# Substitutions at the interface of a nanobody and a DUF4440 protein

The target was a DUF4440 domain-containing protein from Desulfovibrionaceae.

Target sequence: MIDQDNAGKELRDKIEMYRESIIHADKPELAEQVWDTAPETSFIHPRGHERGWEAIRDNFYTKTMANTFSRRELRLTGEPIIHLYGDAAVAEFDWEFTATRRADNGERHTSGRESQIYVRRPGRGWRLVHVHYSGPAATA

Starting nanobody sequence: QVQLQESGGGLVQPGGSLRLSCAASGDVSSILIMGWYRQSPGKQRELVATINSYGYPSHVYSVKGRFTISRENAKNAWYLQMNSLKPEDTGVYYCHALTRSFKSSWGQGTQVTVSS

The two are predicted to dock like this:
Amino acid sequence: MIDQDNAGKELRDKIEMYRESIIHADKPELAEQVWDTAPETSFIHPRGHERGWEAIRDNFYTKTMANTFSRRELRLTGEPIIHLYGDAAVAEFDWEFTATRRADNGERHTSGRESQIYVRRPGRGWRLVHVHYSGPAATA
Amino acid sequence: QVQLQESGGGLVQPGGSLRLSCAASGDVSSILIMGWYRQSPGKQRELVATINSYGYPSHVYSVKGRFTISRENAKNAWYLQMNSLKPEDTGVYYCHALTRSFKSSWGQGTQVTVSS
Repeated sequence: MIDQDNAGKELRDKIEMYRESIIHADKPELAEQVWDTAPETSFIHPRGHERGWEAIRDNFYTKTMANTFSRRELRLTGEPIIHLYGDAAVAEFDWEFTATRRADNGERHTSGRESQIYVRRPGRGWRLVHVHYSGPAATA
Repeated sequence: QVQLQESGGGLVQPGGSLRLSCAASGDVSSILIMGWYRQSPGKQRELVATINSYGYPSHVYSVKGRFTISRENAKNAWYLQMNSLKPEDTGVYYCHALTRSFKSSWGQGTQVTVSS
């Protein structure tokens, strides 16, 4: 029904633009093209739960990323796993984040795991509607 | 290099409409995302709408349903249709190009004034 090859490629391109949006958090156009900029969009991360695009933009992209770090790198550790459910999709991947703090020029290194939900919007393509990320899996 | 020129600003009553145009020249094939920003007096420049190289738009919530970004590939032109204008939409509107190397090019701006 939906062309799986085209949707998979578009979703991998969106995940890459998501990565770039964090690296270039001072360039809001990238995030605006990745996320569904709606009040229903949400983002759960270890420091909070952003409800709505404006909270994601202000609390995550501006405050946590652009204002805190002078340099950011985000690397996916392996290929994303993508599952399609009609006009919705789930993407799952692990990541590594490195950054330089503005306050002390110190280095920050973290890693984690992430799930993303995309919805295909008529005339707008696939848009990110939810992210939940956490640190790495606990060891026994 | 990308050069951008805006036009179409002006004075309009609340509830009115304007259409802004942006013509691009130079290395237009390098453009990843076109956008419109606006700046009210005494405030920071804020993003209003974007459109990517595939023609997929995005609009900030405050203008969703009222403003529409579009492109005309044959003319290397981008537009911002602004309907149901409010006094808070008053400001200088800038066309912006983000290139594939993540560099910014800006137009000179066009004034939009919505009188109450």

All structures and binding effects were computed rather than measured, and they could be mistaken.

## CDR2 and its companion loops

Round 1 made the CDR2 substitution Y56→S (numbering runs sequentially along each chain), and predicted binding was greatly weakened relative to the starting design. The binder's Y56 had rested against target G123, R124 and G125 and made a backbone hydrogen bond to target Q33. The serine variant could not be placed reliably on the target. Serine retains the backbone groups, so the likelier cause was loss of the broad ring lying against this glycine-rich loop.

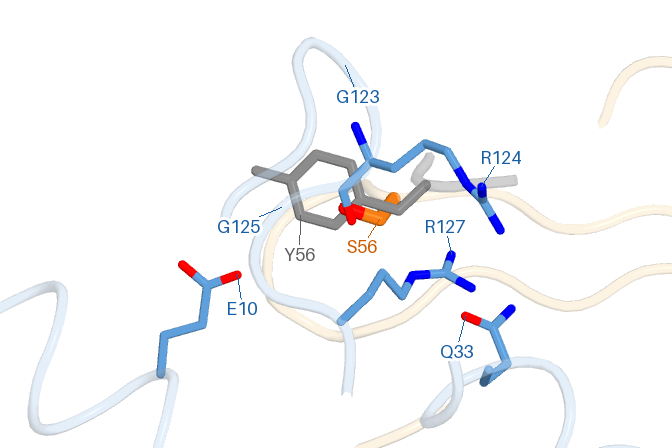
Binder Y56→S near target Q33, G123, R124 and G125, with the old side chain in gray, the new one in orange and target residues in blue. The close-ups each come from a single predicted structure, whose polar contacts are dashed; some don't hold up in repeat predictions, and the text doesn't count them.

In round 2, I33→F/S58→K made predicted binding much weaker. In the binder, I33 of CDR1 had fitted against target E29, L30 and Q33, while S58 had hydrogen-bonded to the backbone of target E32. No dependable complex emerged. Both replacements were larger and might have crowded the target helix, but their effects could not be separated.

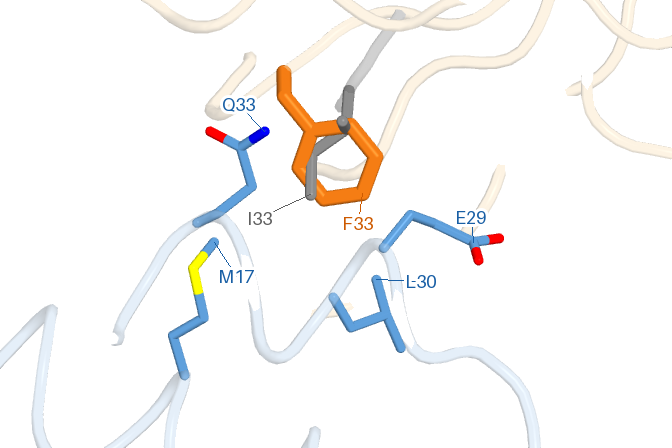
Binder I33→F beside target M17, E29, L30 and Q33.

With T50→N in round 3, the nanobody was predicted to rank far below the starting design. Its T50 had touched target E29 and hydrogen-bonded to target Q33, whereas the variant had no well-defined binding position. Asparagine can also form hydrogen bonds, which suggested that threonine's particular shape and reach mattered.

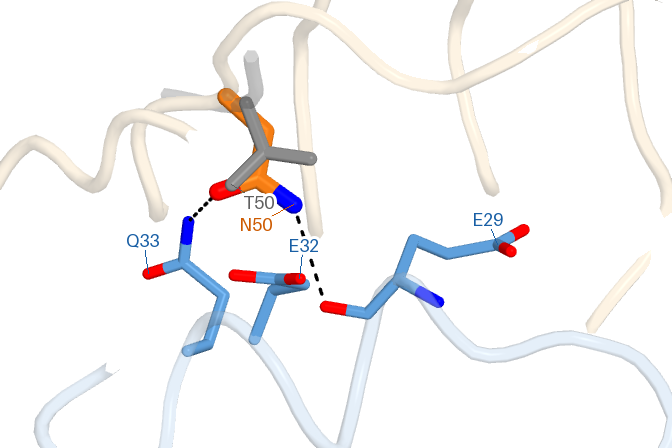
Binder T50→N beside target E29, E32 and Q33.

After P57→T in round 4, the nanobody was expected to bind far more loosely. Its P57 had made a backbone hydrogen bond to target R127, and the variant's placement was uncertain. Proline restricts the backbone, so it may have held CDR2 in a shape suited to this bond and to the packing of neighbouring Y56.

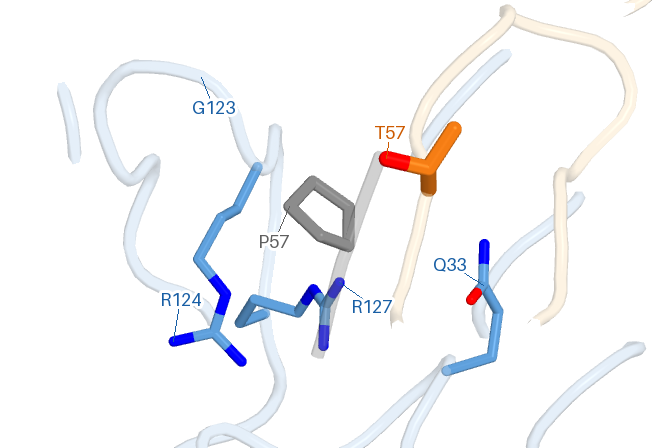
Binder P57→T near target Q33, G123, R124 and R127.

Round 5 combined N52→F/F102→A, and the prediction was a large loss relative to the starting design, still the best design so far. Binder N52 had lain against target Q33 and hydrogen-bonded to it, while F102 in CDR3 had covered target E20, H24 and L30. The variant gave no trustworthy arrangement. Either the loss of a polar partner for Q33 or the removal of the CDR3 ring could have been responsible.

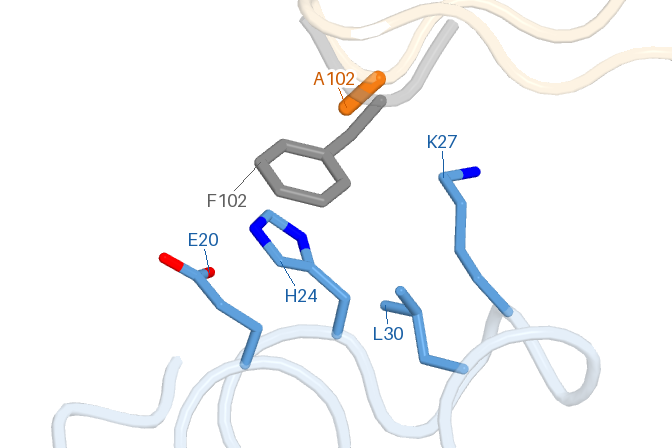
Binder F102→A, overlaid on the earlier design's pose, with target E20, H24, K27 and L30.

## Around target K27, E29 and Q33

In round 6, S104→D made predicted binding stronger. The binder's S104, in CDR3, had only grazed target K27, whereas aspartate formed a salt bridge with it. The new negative charge also lay near target E29, but attraction to the lysine apparently outweighed that repulsion. D104 was carried forward.

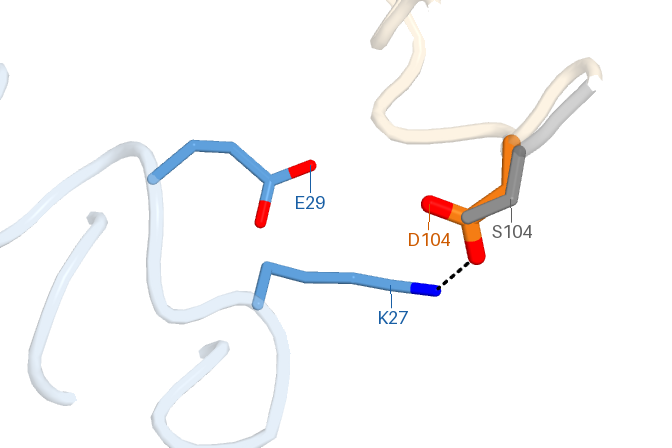
Binder S104→D beside target K27 and E29.

With L98→F in round 7, the nanobody fell far below the best design so far in predicted binding. Its CDR3 residue L98 had nestled among target K27, E29 and L30, and no reliable complex was found with phenylalanine. Since both side chains are hydrophobic, the ring's greater size or flat shape was the probable difficulty.

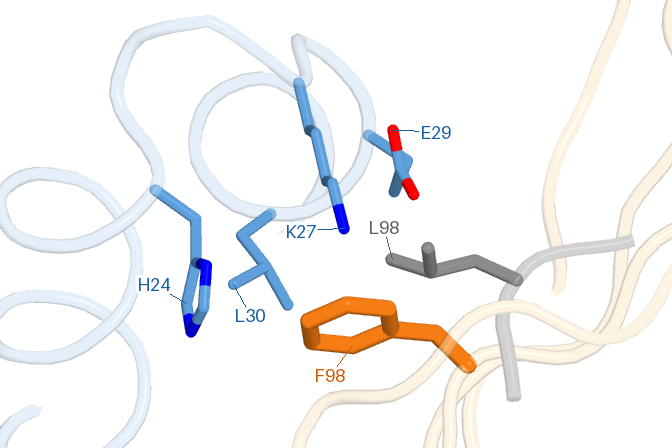
Binder L98→F among target H24, K27, E29 and L30.

After T50→A in round 8, much looser binding was expected. In the best design so far, T50 contacted target E29 and Q33 and hydrogen-bonded to the latter. Alanine lacks both the hydroxyl and the branch, and the variant could not be positioned with confidence. Together with round 3, this suggested a site fitted closely to threonine.

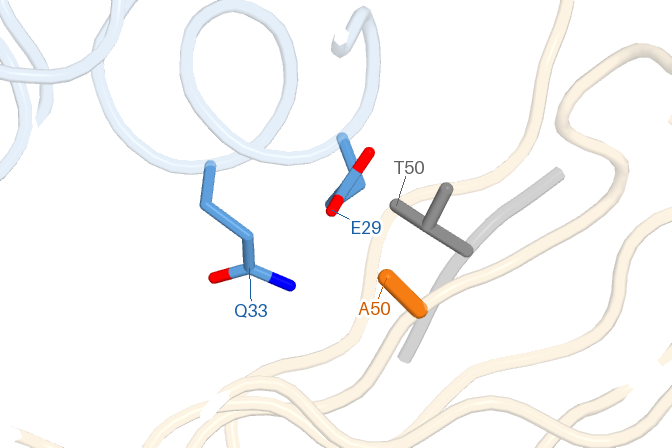
Binder T50→A beside target E29 and Q33.

Round 9 introduced H96→K in CDR3, and predicted binding improved relative to the best design so far. Histidine had leaned against target E29; lysine kept that contact and added a salt bridge, plausibly because it is longer and more consistently charged. Elsewhere, binder Y37 gained packing against E29 as binder L98 lost it, and binder H59 gained a backbone hydrogen bond to target T37. K96 was retained alongside D104.

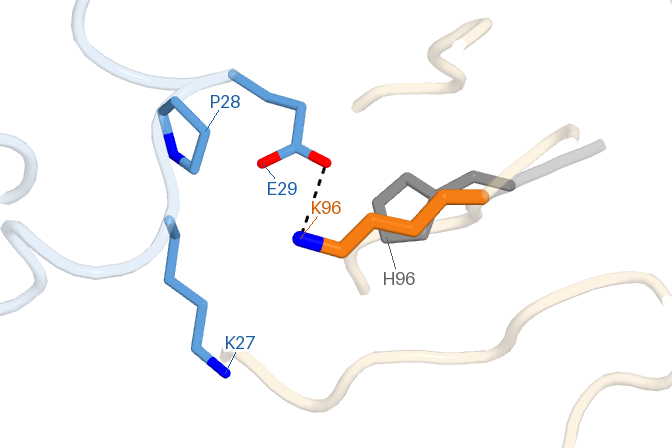
Binder H96→K near target K27, P28 and E29.

In round 10, I33→Y made computed binding far weaker. The binder's I33 had sat against target M17, E29, L30 and Q33, and the tyrosine variant had no convincing placement. This suggested too little room for an aromatic ring, a reading also consistent with the phenylalanine in round 2.

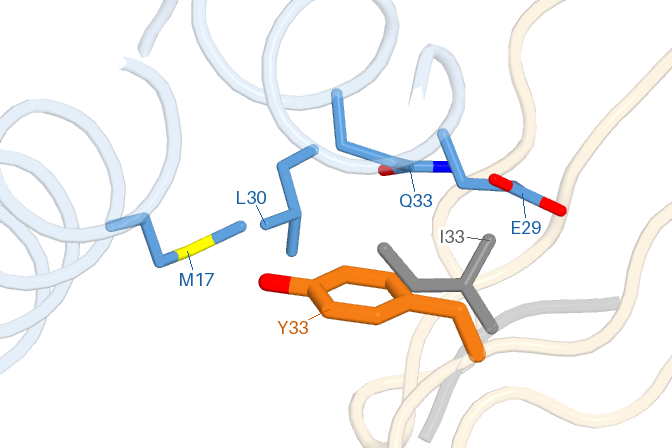
Binder I33→Y among target M17, E29, L30 and Q33.

## Polar contacts of CDR2 and CDR3

With S58→E in round 11, the nanobody was predicted to rank below the best design so far. Its S58 had hydrogen-bonded to target R127 and the backbone of target E32. Glutamate touched E32, formed salt bridges with target R124 and R127, and hydrogen-bonded to target T37, but it also approached the negative charge of target D36. That repulsion, or the cost of burying a larger charged group, may have outweighed the added bonds. A richer set of contacts did not guarantee a better prediction.

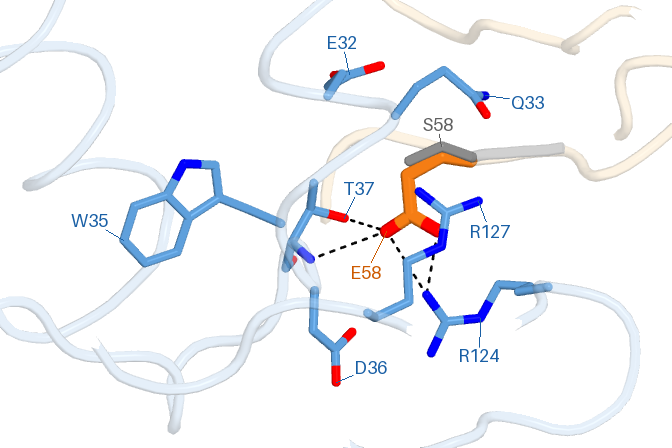
Binder S58→E among target E32, D36, T37, R124 and R127.

After K96→N in round 12, the nanobody was expected to bind much more loosely. Its K96 had formed a salt bridge with target E29, which the shorter, neutral asparagine could not reproduce, and the variant's binding position was unresolved. Lysine thus outperformed both histidine and asparagine, pointing to the value of a positive charge with enough reach.

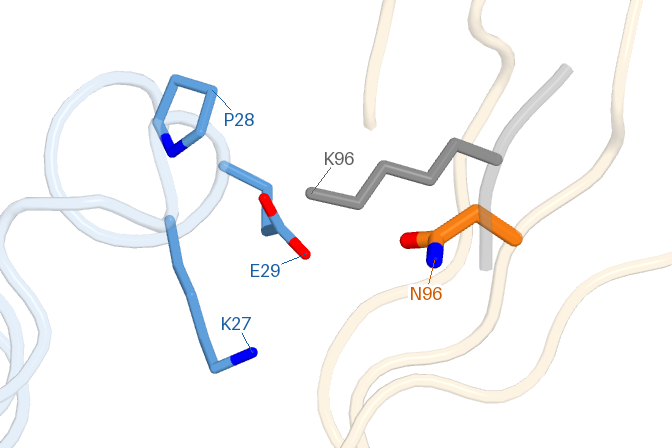
Binder K96→N near target K27, P28 and E29.

Round 13 paired Y54→E/D104→S, and predicted binding was about unchanged relative to the best design so far. Binder Y54 had only brushed target D13, and glutamate found no lasting contact. Serine at binder position 104 gave up the salt bridge to target K27. Given round 6, a loss might have been expected, and the contacts did not explain its absence. Neither substitution was kept.

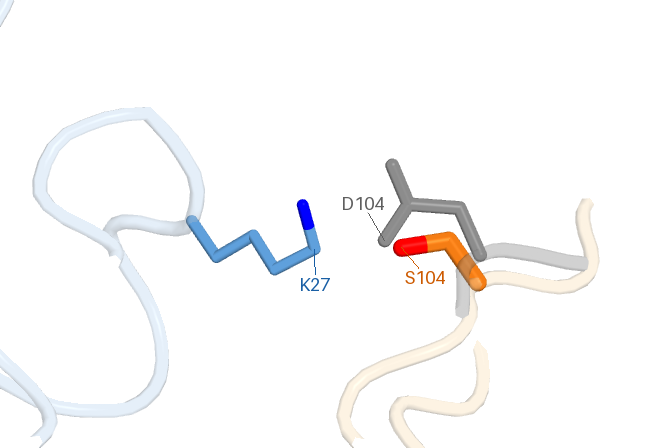
Binder D104→S beside target K27.

In round 14, S58→H made predicted binding much weaker. Histidine contacted target E32 and T37 and hydrogen-bonded to E32, but lacked serine's bonds to the E32 backbone and to target R127. Binder L47 also lost contact with target P28 and E29, and binder H59 lost its bond to T37, while binder L32 and Y54 met target M17 and E10, respectively. These scattered changes suggested that the larger side chain had shifted the nanobody on the target.

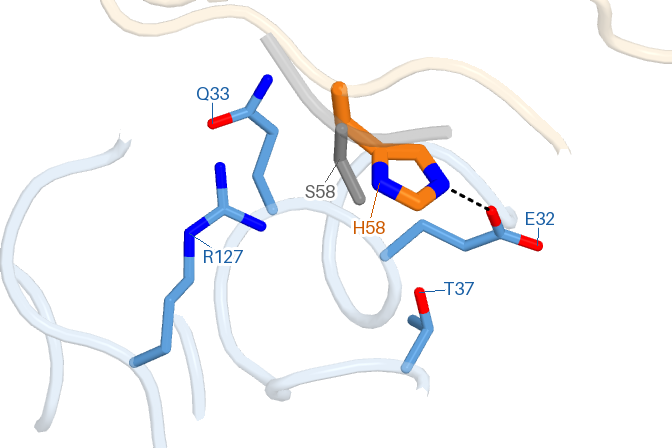
Binder S58→H among target E32, Q33, T37 and R127.

With N52→T/D104→W in round 15, the nanobody ranked far below the best design so far in computed binding. Its N52 had hydrogen-bonded to target Q33 and its D104 had paired with target K27; the variant yielded no dependable complex. Threonine may have been too short, or tryptophan too bulky, but neither was tested alone.

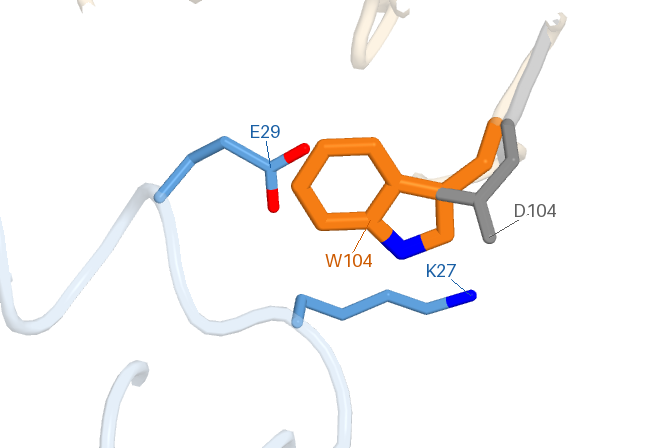
Binder D104→W, overlaid on the earlier design's pose, with target K27 and E29.

## The rim at CDR1 and CDR2

After L32→Y/Y54→P in round 16, the nanobody was predicted to bind more tightly. Its L32 had made only glancing contact with target L30, whereas tyrosine lay against target M17, E20 and L30 and hydrogen-bonded to E20. At binder position 54, a faint contact with target D13 gave way to a proline with no steady partner. The new tyrosine, offering both a packing surface and a polar tip, was the more visible explanation, but proline might have helped shape CDR2, and neither effect was isolated. Both substitutions were kept.

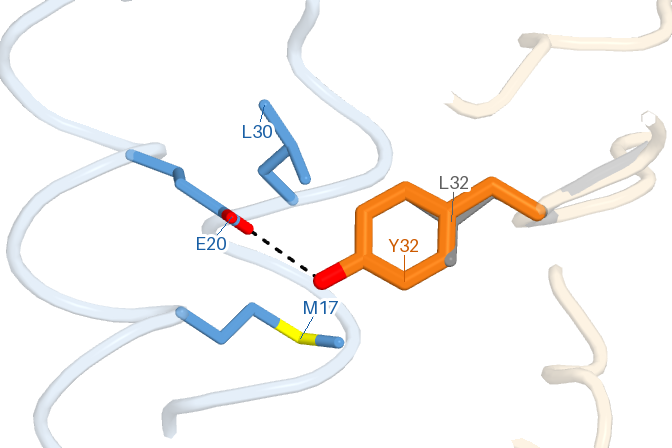
Binder L32→Y beside target M17, E20 and L30.

## The interface as a whole

The best design overall carried L32→Y/Y54→P/H96→K/S104→D. Its predicted binding was far better than that of the starting nanobody, and its interface was modelled with confidence.

Final sequence: QVQLQESGGGLVQPGGSLRLSCAASGDVSSIYIMGWYRQSPGKQRELVATINSPGYPSHVYSVKGRFTISRENAKNAWYLQMNSLKPEDTGVYYCKALTRSFKDSWGQGTQVTVSS

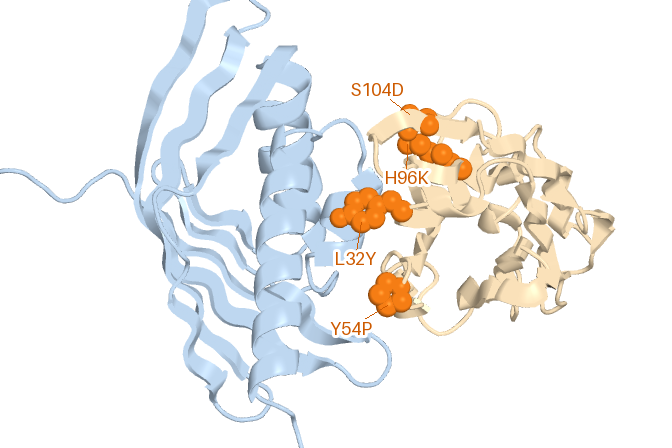
The whole final complex, with the target in pale blue, the binder in pale orange and the side chains that differ from the start as orange spheres.

The predictions favored a binder built around the target's K27 to Q33 stretch. Target E29 was best served by a lysine at binder position 96, accompanied by framework residues Y37 and L47, which were never varied. An aspartate at binder position 104 complemented target K27, although round 13 left its importance less certain.

In the binder's core, the predictions favored aliphatic I33 and L98 against the target helix, polar T50 facing target Q33, and a small serine at position 58. Aromatic Y56 and rigid P57 suited the target's G123 to R127 segment. Binder N52 and F102, and the pairing of Y32 with P54, were supported only by combined substitutions.

The changes to avoid, by these predictions, were aromatic rings at binder positions 33 and 98, larger residues at 58, a short neutral residue at 96, and the loss of T50, Y56 or P57. The favored designs preserved those close fits, matched the target's charges and extended contact at the rim.